Researcher: An arginine on the target, a nucleoside 2-deoxyribosyltransferase from a Candidatus Aenigmatarchaeota archaeon, meets an asparagine, a glutamate and an aspartate of this 64-residue minibinder.

The target is: MKVYISAPYTNKSVQQSNSIHGEIKDASYINFLDSIESAVKSLGFQTFLPHRDLHEWGKSNLSEEDVGRKSFEELNNSDLVIAYPEESVGVNIELGWASAFKKKVLILLKENQRTSIMHSGLTGVTDSKIIRFRDIMDLRTKLREELASIKQ

The starting binder is: DAITEEIIRKYAGLKAKLDELTRMYAAGEGDQEEVLKQMRLTIQAMQNAVEDYYVRQKYLAAQQ

Folding the sequences together gives this model.
């Protein structure tokens, strides 16, 4: 089973003068993404992380059109979408694709984060669930519980 | 299995990174606040790898 990990890229990157791809320099954010991905992989899922697999952490030569096409294709080829949306335009576009493709979706929101009606209302379109978390340890535990149930 | 081997290699790489950060901190090299931050993040990633290893072995055993 393959998981598409949808999380902010543009808002977490620093613009580069010779590339359309930003560079992610926030070590805490890189560690957060890795903590999610490693928990998912520990259950035997394959993962797609656009930050690494499309943007190559800012080193990619892909055009904007190729990023859009490849993201769309990879999400459609995934069995499950895990989304950490924050306020990201990109994540919310990908949630729109996931719902149209009838993908199972896990939406990760911090415990005190205000819930958008569009995130909570996604259950009217596709099989989706909001996972609230206090910290990364709590998130990893809850993710593994949900993923173990889905793998059955 | 291949996932277990990946977790083990990841842990080894993280330990090497922590050893270098510890040397840098002791020597006063680099931005000391940034070095400490990187040490904390590396320790967290190492703890994650130990947890991932345990979880992986548990699920492999349950597939019997």
């Amino acid at each position: 089973m393959k998981v598409y990990i949808s999380a902010p890229y543009t808002n977490k990157s620093v613009q580069q003068s010779n590339s359309i791809h930003g560079e992610i320099k926030d070590a805490s954010y890189i560690n957060f993404l890795d903590s999610i991905e490693s928990a998912v992989k520990s259950l035997g899922f394959q993962t797609f992380l656009p930050h690494r697999d499309l943007h190559e952490w800012g080193k990619s030569n892909l055009s904007e059109e190729d990023v859009g096409r490849k993201s769309f294709e990879e999400l459609n080829n995934s069995d499950l979408v895990i989304a950490y949306p924050e306020e990201s335009v990109g994540v919310n576009i990908e949630l729109g694709w996931a719902s149209a493709f009838k993908k199972k979706v896990l939406i990760l929101l911090k415990e005190n984060q205000r819930t958008s009606i569009m995130h909570s209302g996604l259950t009217g379109v596709t099989d989706s669930k909001i996972i609230r978390f206090r910290d990364i340890m709590d998130l990893r535990t809850k993710l593994r519980e949900e993923l173990a149930s889905i793998k059955q | 299995d291949a996932i277990t081997e990946e977790i083990i290699r990841k842990y080894a790489g993280l330990k090497a990174k922590l050893d270098e950060l510890t040397r840098m901190y002791a020597a006063g090299e680099g931005d000391q606040e940034e070095v400490l931050k990187q040490m904390r993040l590396t320790i967290q990633a190492m703890q994650n790898a130990v947890e991932d290893y345990y979880v992986r072995q548990k699920y492999l055993a349950a597939q019997q």

Modeller: That is target Arg140, on a helical surface. The binder's second helix brings Asn48, Glu51 and Asp52 to it, while Glu6 and Lys10 on the first helix pair with target Lys41 and Asp34. All structures and binding outcomes here are computed, and none is measured.

Researcher: Is binding better after Ile3→Val/Gln38→Leu?

Modeller: Predicted better, yes, so this becomes the parent sequence. Ile3 rests against target Gly44, whereas Val3 only grazes target Lys41 and Ser42. Position 38, on the second helix, skims target Ala27 either way. These light contacts don't explain the gain, and neither substitution can be credited alone.

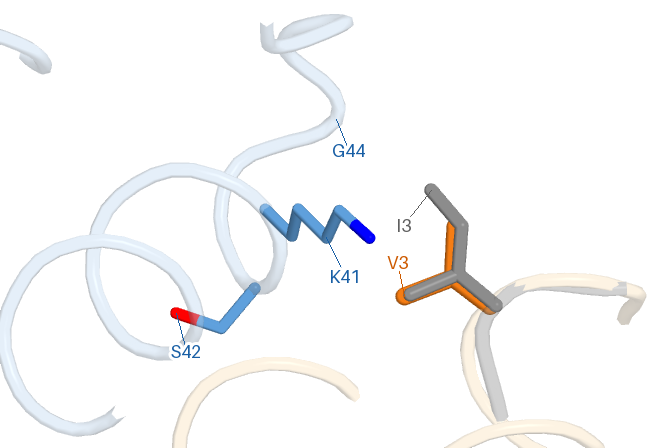
Ile3→Val near target Lys41, Ser42 and Gly44, with the old side chain gray, the new one orange and target residues blue. Dashes in these pictures mark polar contacts in a single prediction; the description keeps to bonds found in a majority of the models.

Researcher: Does Val55→Asp make it a weaker binder?

Modeller: Yes, weaker in the prediction, and the parent sequence stays. Val55, on the second helix, lies against target Leu43 and Arg144. Aspartate forms a salt bridge with Arg144 but loses Leu43, while binder Tyr59 settles onto target Leu43 and Gly44. The new charge pair probably can't repay the lost hydrophobic contact.

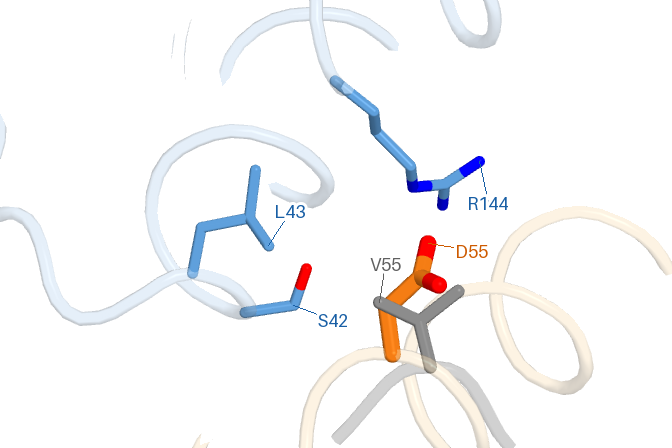
Val55→Asp with target Ser42, Leu43 and Arg144.

Researcher: After Leu38→Ala/Glu51→Asp, does the binder attach better?

Modeller: No, it is expected to attach far less well. Ala38 loses the faint contact with target Ala27, while Asp51 keeps the salt bridges to target Arg140 and Arg144. The shorter acid may reach them with poorer geometry, but the two effects can't be separated.

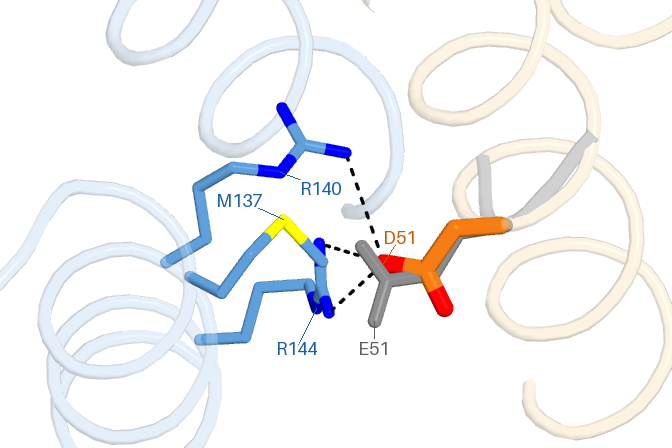
Glu51→Asp with target Met137, Arg140 and Arg144.

Researcher: What does Arg56→Met do to the strength of the complex?

Modeller: It greatly weakens the modelled complex. Arg56, late in the second helix, only brushes target Ser42, Leu43 and Gly44, yet with methionine the binder can't be placed reliably. The old contacts don't account for so large a loss.

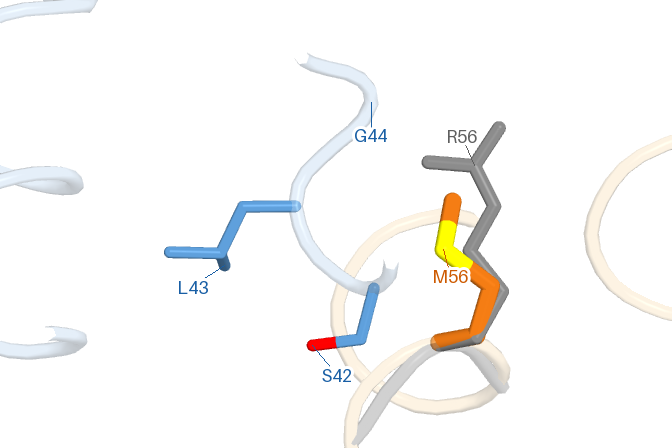
Arg56→Met laid onto the earlier design's pose, with target Ser42, Leu43 and Gly44.

Researcher: Is binding better after Tyr59→Val, or not?

Modeller: Better, by the prediction, and Val59 joins the parent sequence. Near the end of the second helix, tyrosine hardly reaches target Lys151, whereas valine sits against target Leu43. A compact nonpolar side chain seems to suit that leucine.

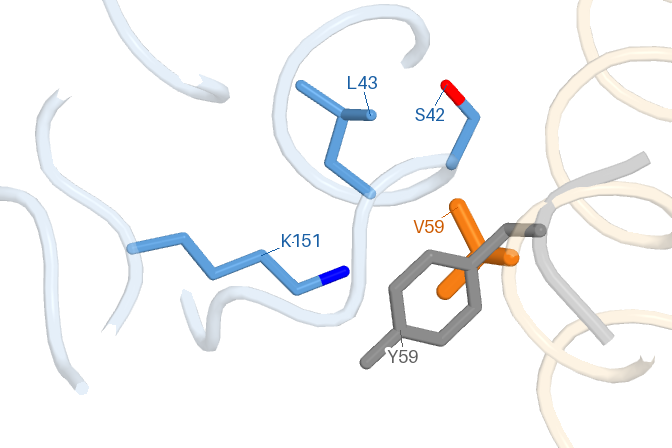
Tyr59→Val with target Ser42, Leu43 and Lys151.

Researcher: Is the Gln44→Glu/Val59→Arg variant a weaker binder?

Modeller: Yes, far weaker as computed, with no dependable binding arrangement. In the parent sequence, Gln44 hydrogen-bonds to target Asn31 and Val59 covers target Leu43. A long, charged side chain beside that leucine is a plausible problem, though the new acid could also contribute.

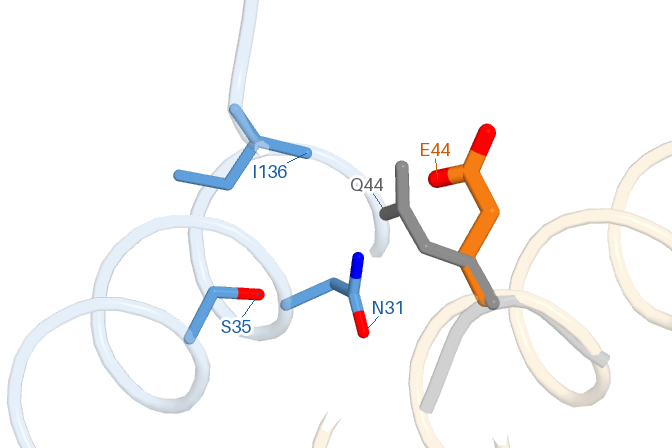
Gln44→Glu laid onto the earlier design's pose, with target Asn31, Ser35 and Ile136.

Researcher: Does the binder attach better with Arg56→Ala?

Modeller: Yes, it is predicted to attach better, and Ala56 is carried forward. Of arginine's glancing contacts with target Ser42, Leu43 and Gly44, only Ser42 remains. Since methionine also removes the charge and fares badly, small size is the likelier benefit, perhaps letting the helix seat more easily.

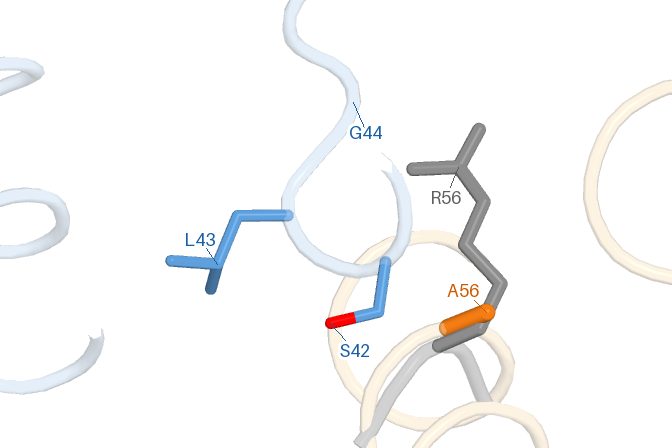
Arg56→Ala with target Ser42, Leu43 and Gly44.

Researcher: With Ala56 in place, what does Val59→Tyr do to the complex?

Modeller: It weakens predicted binding, so valine stays. Tyrosine keeps the contact with target Leu43 and adds both packing and a hydrogen bond to target Lys151. Those contacts don't explain the loss, but valine is preferred with either arginine or alanine at binder position 56.

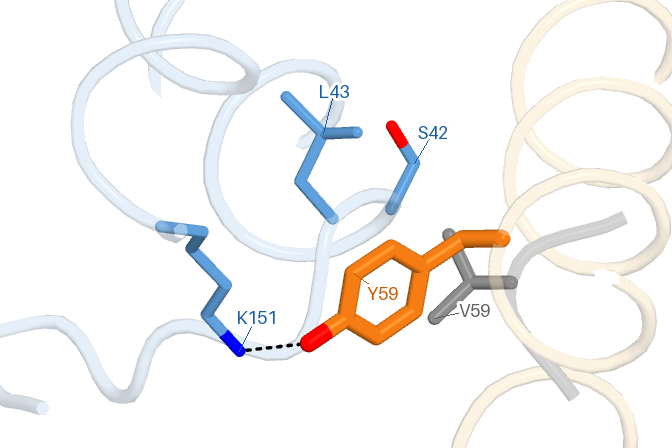
Val59→Tyr with target Ser42, Leu43 and Lys151.

Researcher: Is binding better after Leu41→Phe/Glu51→Lys?

Modeller: No, it is computed to be far worse, and the binder's placement becomes uncertain. Binder Leu41 normally nestles against target Ala27, Ser28 and Asn31, and Glu51 pairs with target Arg140 and Arg144. Lysine probably repels those arginines, and phenylalanine may crowd the leucine's spot; either could be responsible.

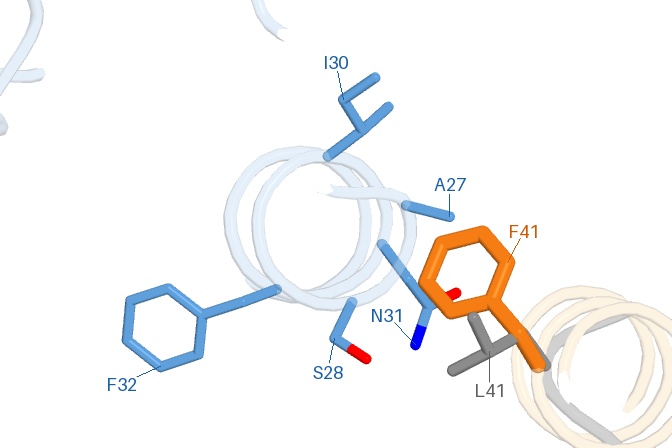
Leu41→Phe laid onto the earlier design's pose, with target Ala27, Ser28, Ile30, Asn31 and Phe32.

Researcher: Does Val3→Tyr/Lys10→Ser give a weaker binder?

Modeller: Yes, a weaker one is predicted. Tyr3 leans on target Lys41, which valine only grazes, but Ser10 loses the salt bridge to target Asp34, and binder Glu6 loses its bridge to Lys41. The added packing may not make up for the first helix's lost charge pairs.

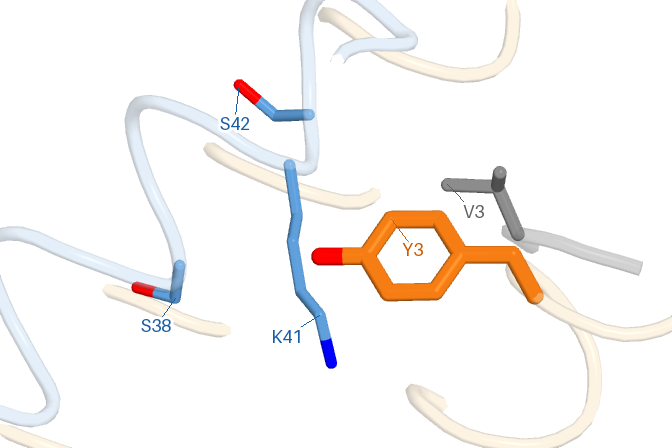
Val3→Tyr with target Ser38, Lys41 and Ser42.

Researcher: After Glu6→Arg, does it attach better than before?

Modeller: No, modelled attachment is far poorer. The salt bridge with target Lys41 disappears, and arginine finds no stable partner. Repulsion from that lysine is a reasonable inference.

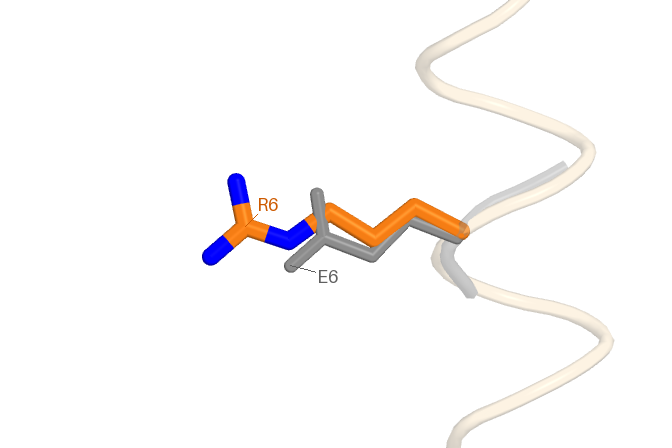
Glu6→Arg with the old binder laid onto the new pose, and no target residue close enough to draw.

Researcher: How does Asn48→Trp affect the strength of the complex?

Modeller: It lowers the predicted strength. Asn48 hydrogen-bonds to target Ser35 and Arg140, including a backbone bond with the arginine. Tryptophan spreads over target Asn31, Ser35, Ile136 and Arg140 without those bonds. Binder Leu41 gains a backbone hydrogen bond with target Asn31, and Ala56 presses on target Ser42, but asparagine's polar network appears to be worth more.

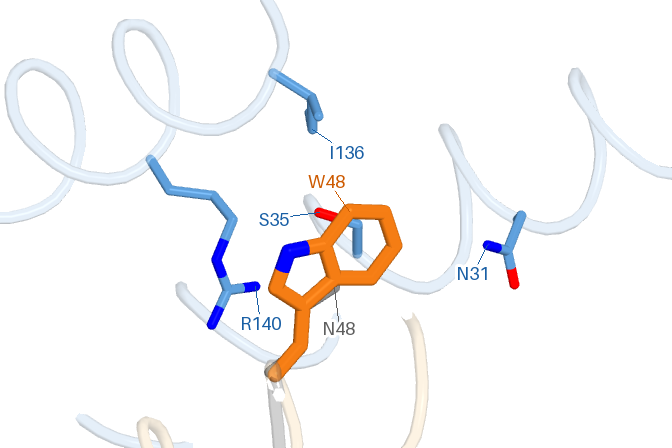
Asn48→Trp with target Asn31, Ser35, Ile136 and Arg140.

Researcher: Is binding better after Glu33→Asp, or not?

Modeller: Not better; essentially unchanged in the prediction, so Glu33 stays. Neither acid, early in the second helix, makes lasting contact with the target, which fits the neutral result.

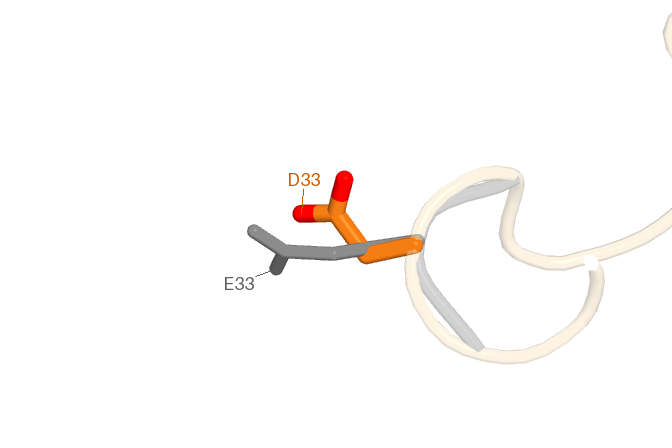
Glu33→Asp, with no target residue close enough to draw.

Researcher: Does Gln44→Tyr/Val55→Asp weaken the binder?

Modeller: Yes, expected binding is far weaker. In this parent sequence Gln44 only skims target Asn31, and tyrosine holds no contact. Val55 fits against target Ser42, Leu43 and Arg144; aspartate keeps Leu43 and bridges to Arg144 but loses Ser42. Asp55 is also unfavorable alone, so partly burying a charge may be costly, though tyrosine's share is unknown.

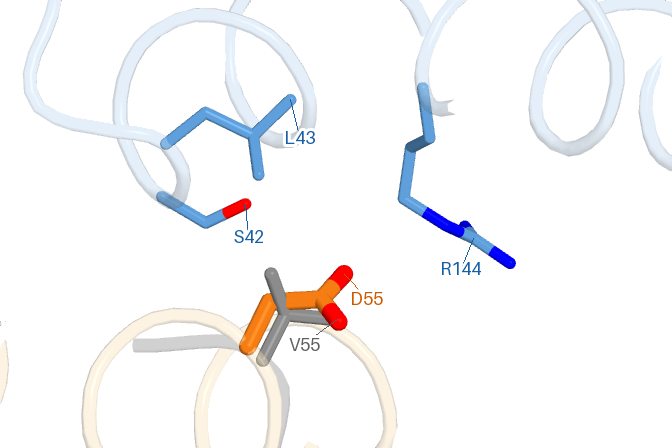
Val55→Asp with target Ser42, Leu43 and Arg144.

Researcher: Does the binder attach better with Val55→Glu?

Modeller: No, it is predicted to attach less well. Glutamate lies along target Arg144 but gives up Ser42 and Leu43. With both acids losing to valine, this spot seems to favor nonpolar packing despite the nearby positive charge.

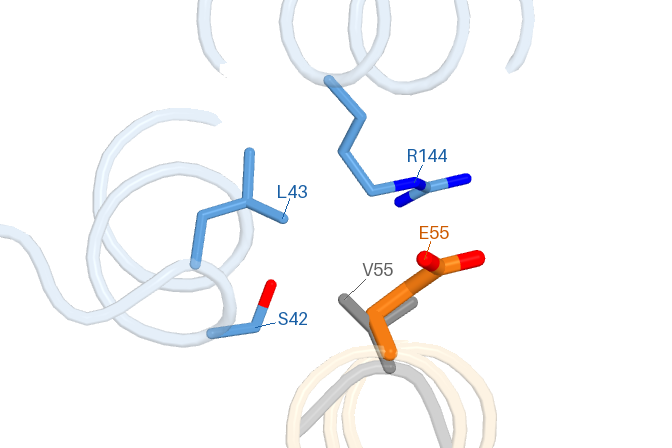
Val55→Glu with target Ser42, Leu43 and Arg144.

Researcher: What does Glu6→Asp do to the strength of the complex?

Modeller: Nothing notable as modelled, and Glu6 stays. The shorter acid loses the salt bridge to target Lys41, so that bridge looks dispensable. This suggests that arginine's large penalty here comes from its charge or bulk.

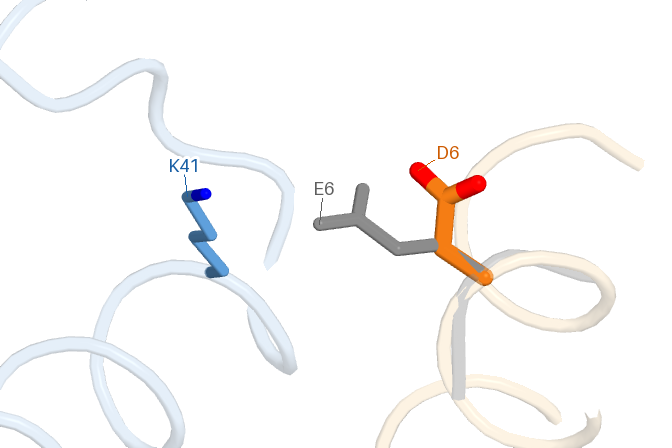
Glu6→Asp with target Lys41.

Researcher: Is binding better after Glu6→Asp/Val59→Pro?

Modeller: No, it is predicted to be far worse. No trustworthy arrangement emerges, so the former contacts with target Lys41 and Leu43 can't be traced. Asp6 alone is about neutral, which points to proline. Lacking a backbone amide hydrogen, it may disrupt the helix where valine meets Leu43.

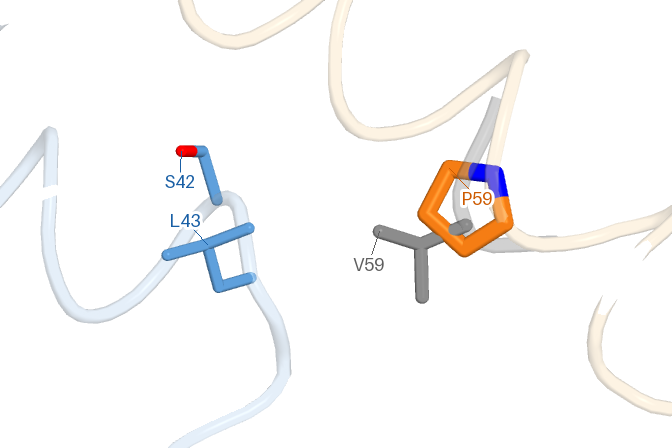
Val59→Pro laid onto the earlier design's pose, with target Ser42 and Leu43.

Researcher: Which design comes out best overall?

Modeller: The one carrying Ile3→Val/Gln38→Leu/Arg56→Ala/Tyr59→Val. It is predicted to bind far better than the start, with a confidently modelled interface.

Its sequence is: DAVTEEIIRKYAGLKAKLDELTRMYAAGEGDQEEVLKLMRLTIQAMQNAVEDYYVAQKVLAAQQ

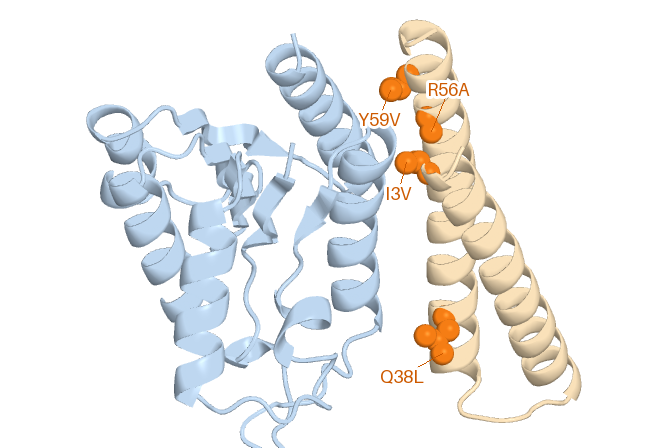
The final complex, with the target pale blue, the binder pale orange and side chains that differ from the start as orange spheres.

Researcher: What does this target want from a binder?

Modeller: The predictions favor a polar center with compact nonpolar residues on either side. In the center, binder Asn48 hydrogen-bonds to target Ser35 and Arg140, Glu51 pairs with Arg140 and Arg144, and Asp52, which no variant tests, engages Ser38, Ser42 and Arg140. On one side, binder Leu41 covers target Ala27, Ser28 and Asn31. On the other, valines at binder positions 55 and 59 meet target Leu43, with a small alanine preferred at 56. On the first helix, Lys10 pairs with target Asp34, and either acid serves at position 6.

The predictions disfavor arginine at binder position 6, tryptophan at 48, acids at 55, methionine at 56, and tyrosine or probably proline at 59. Changes at 10, 41, 44 and 51 lose too, but appear only in pairs, so those warnings are less certain.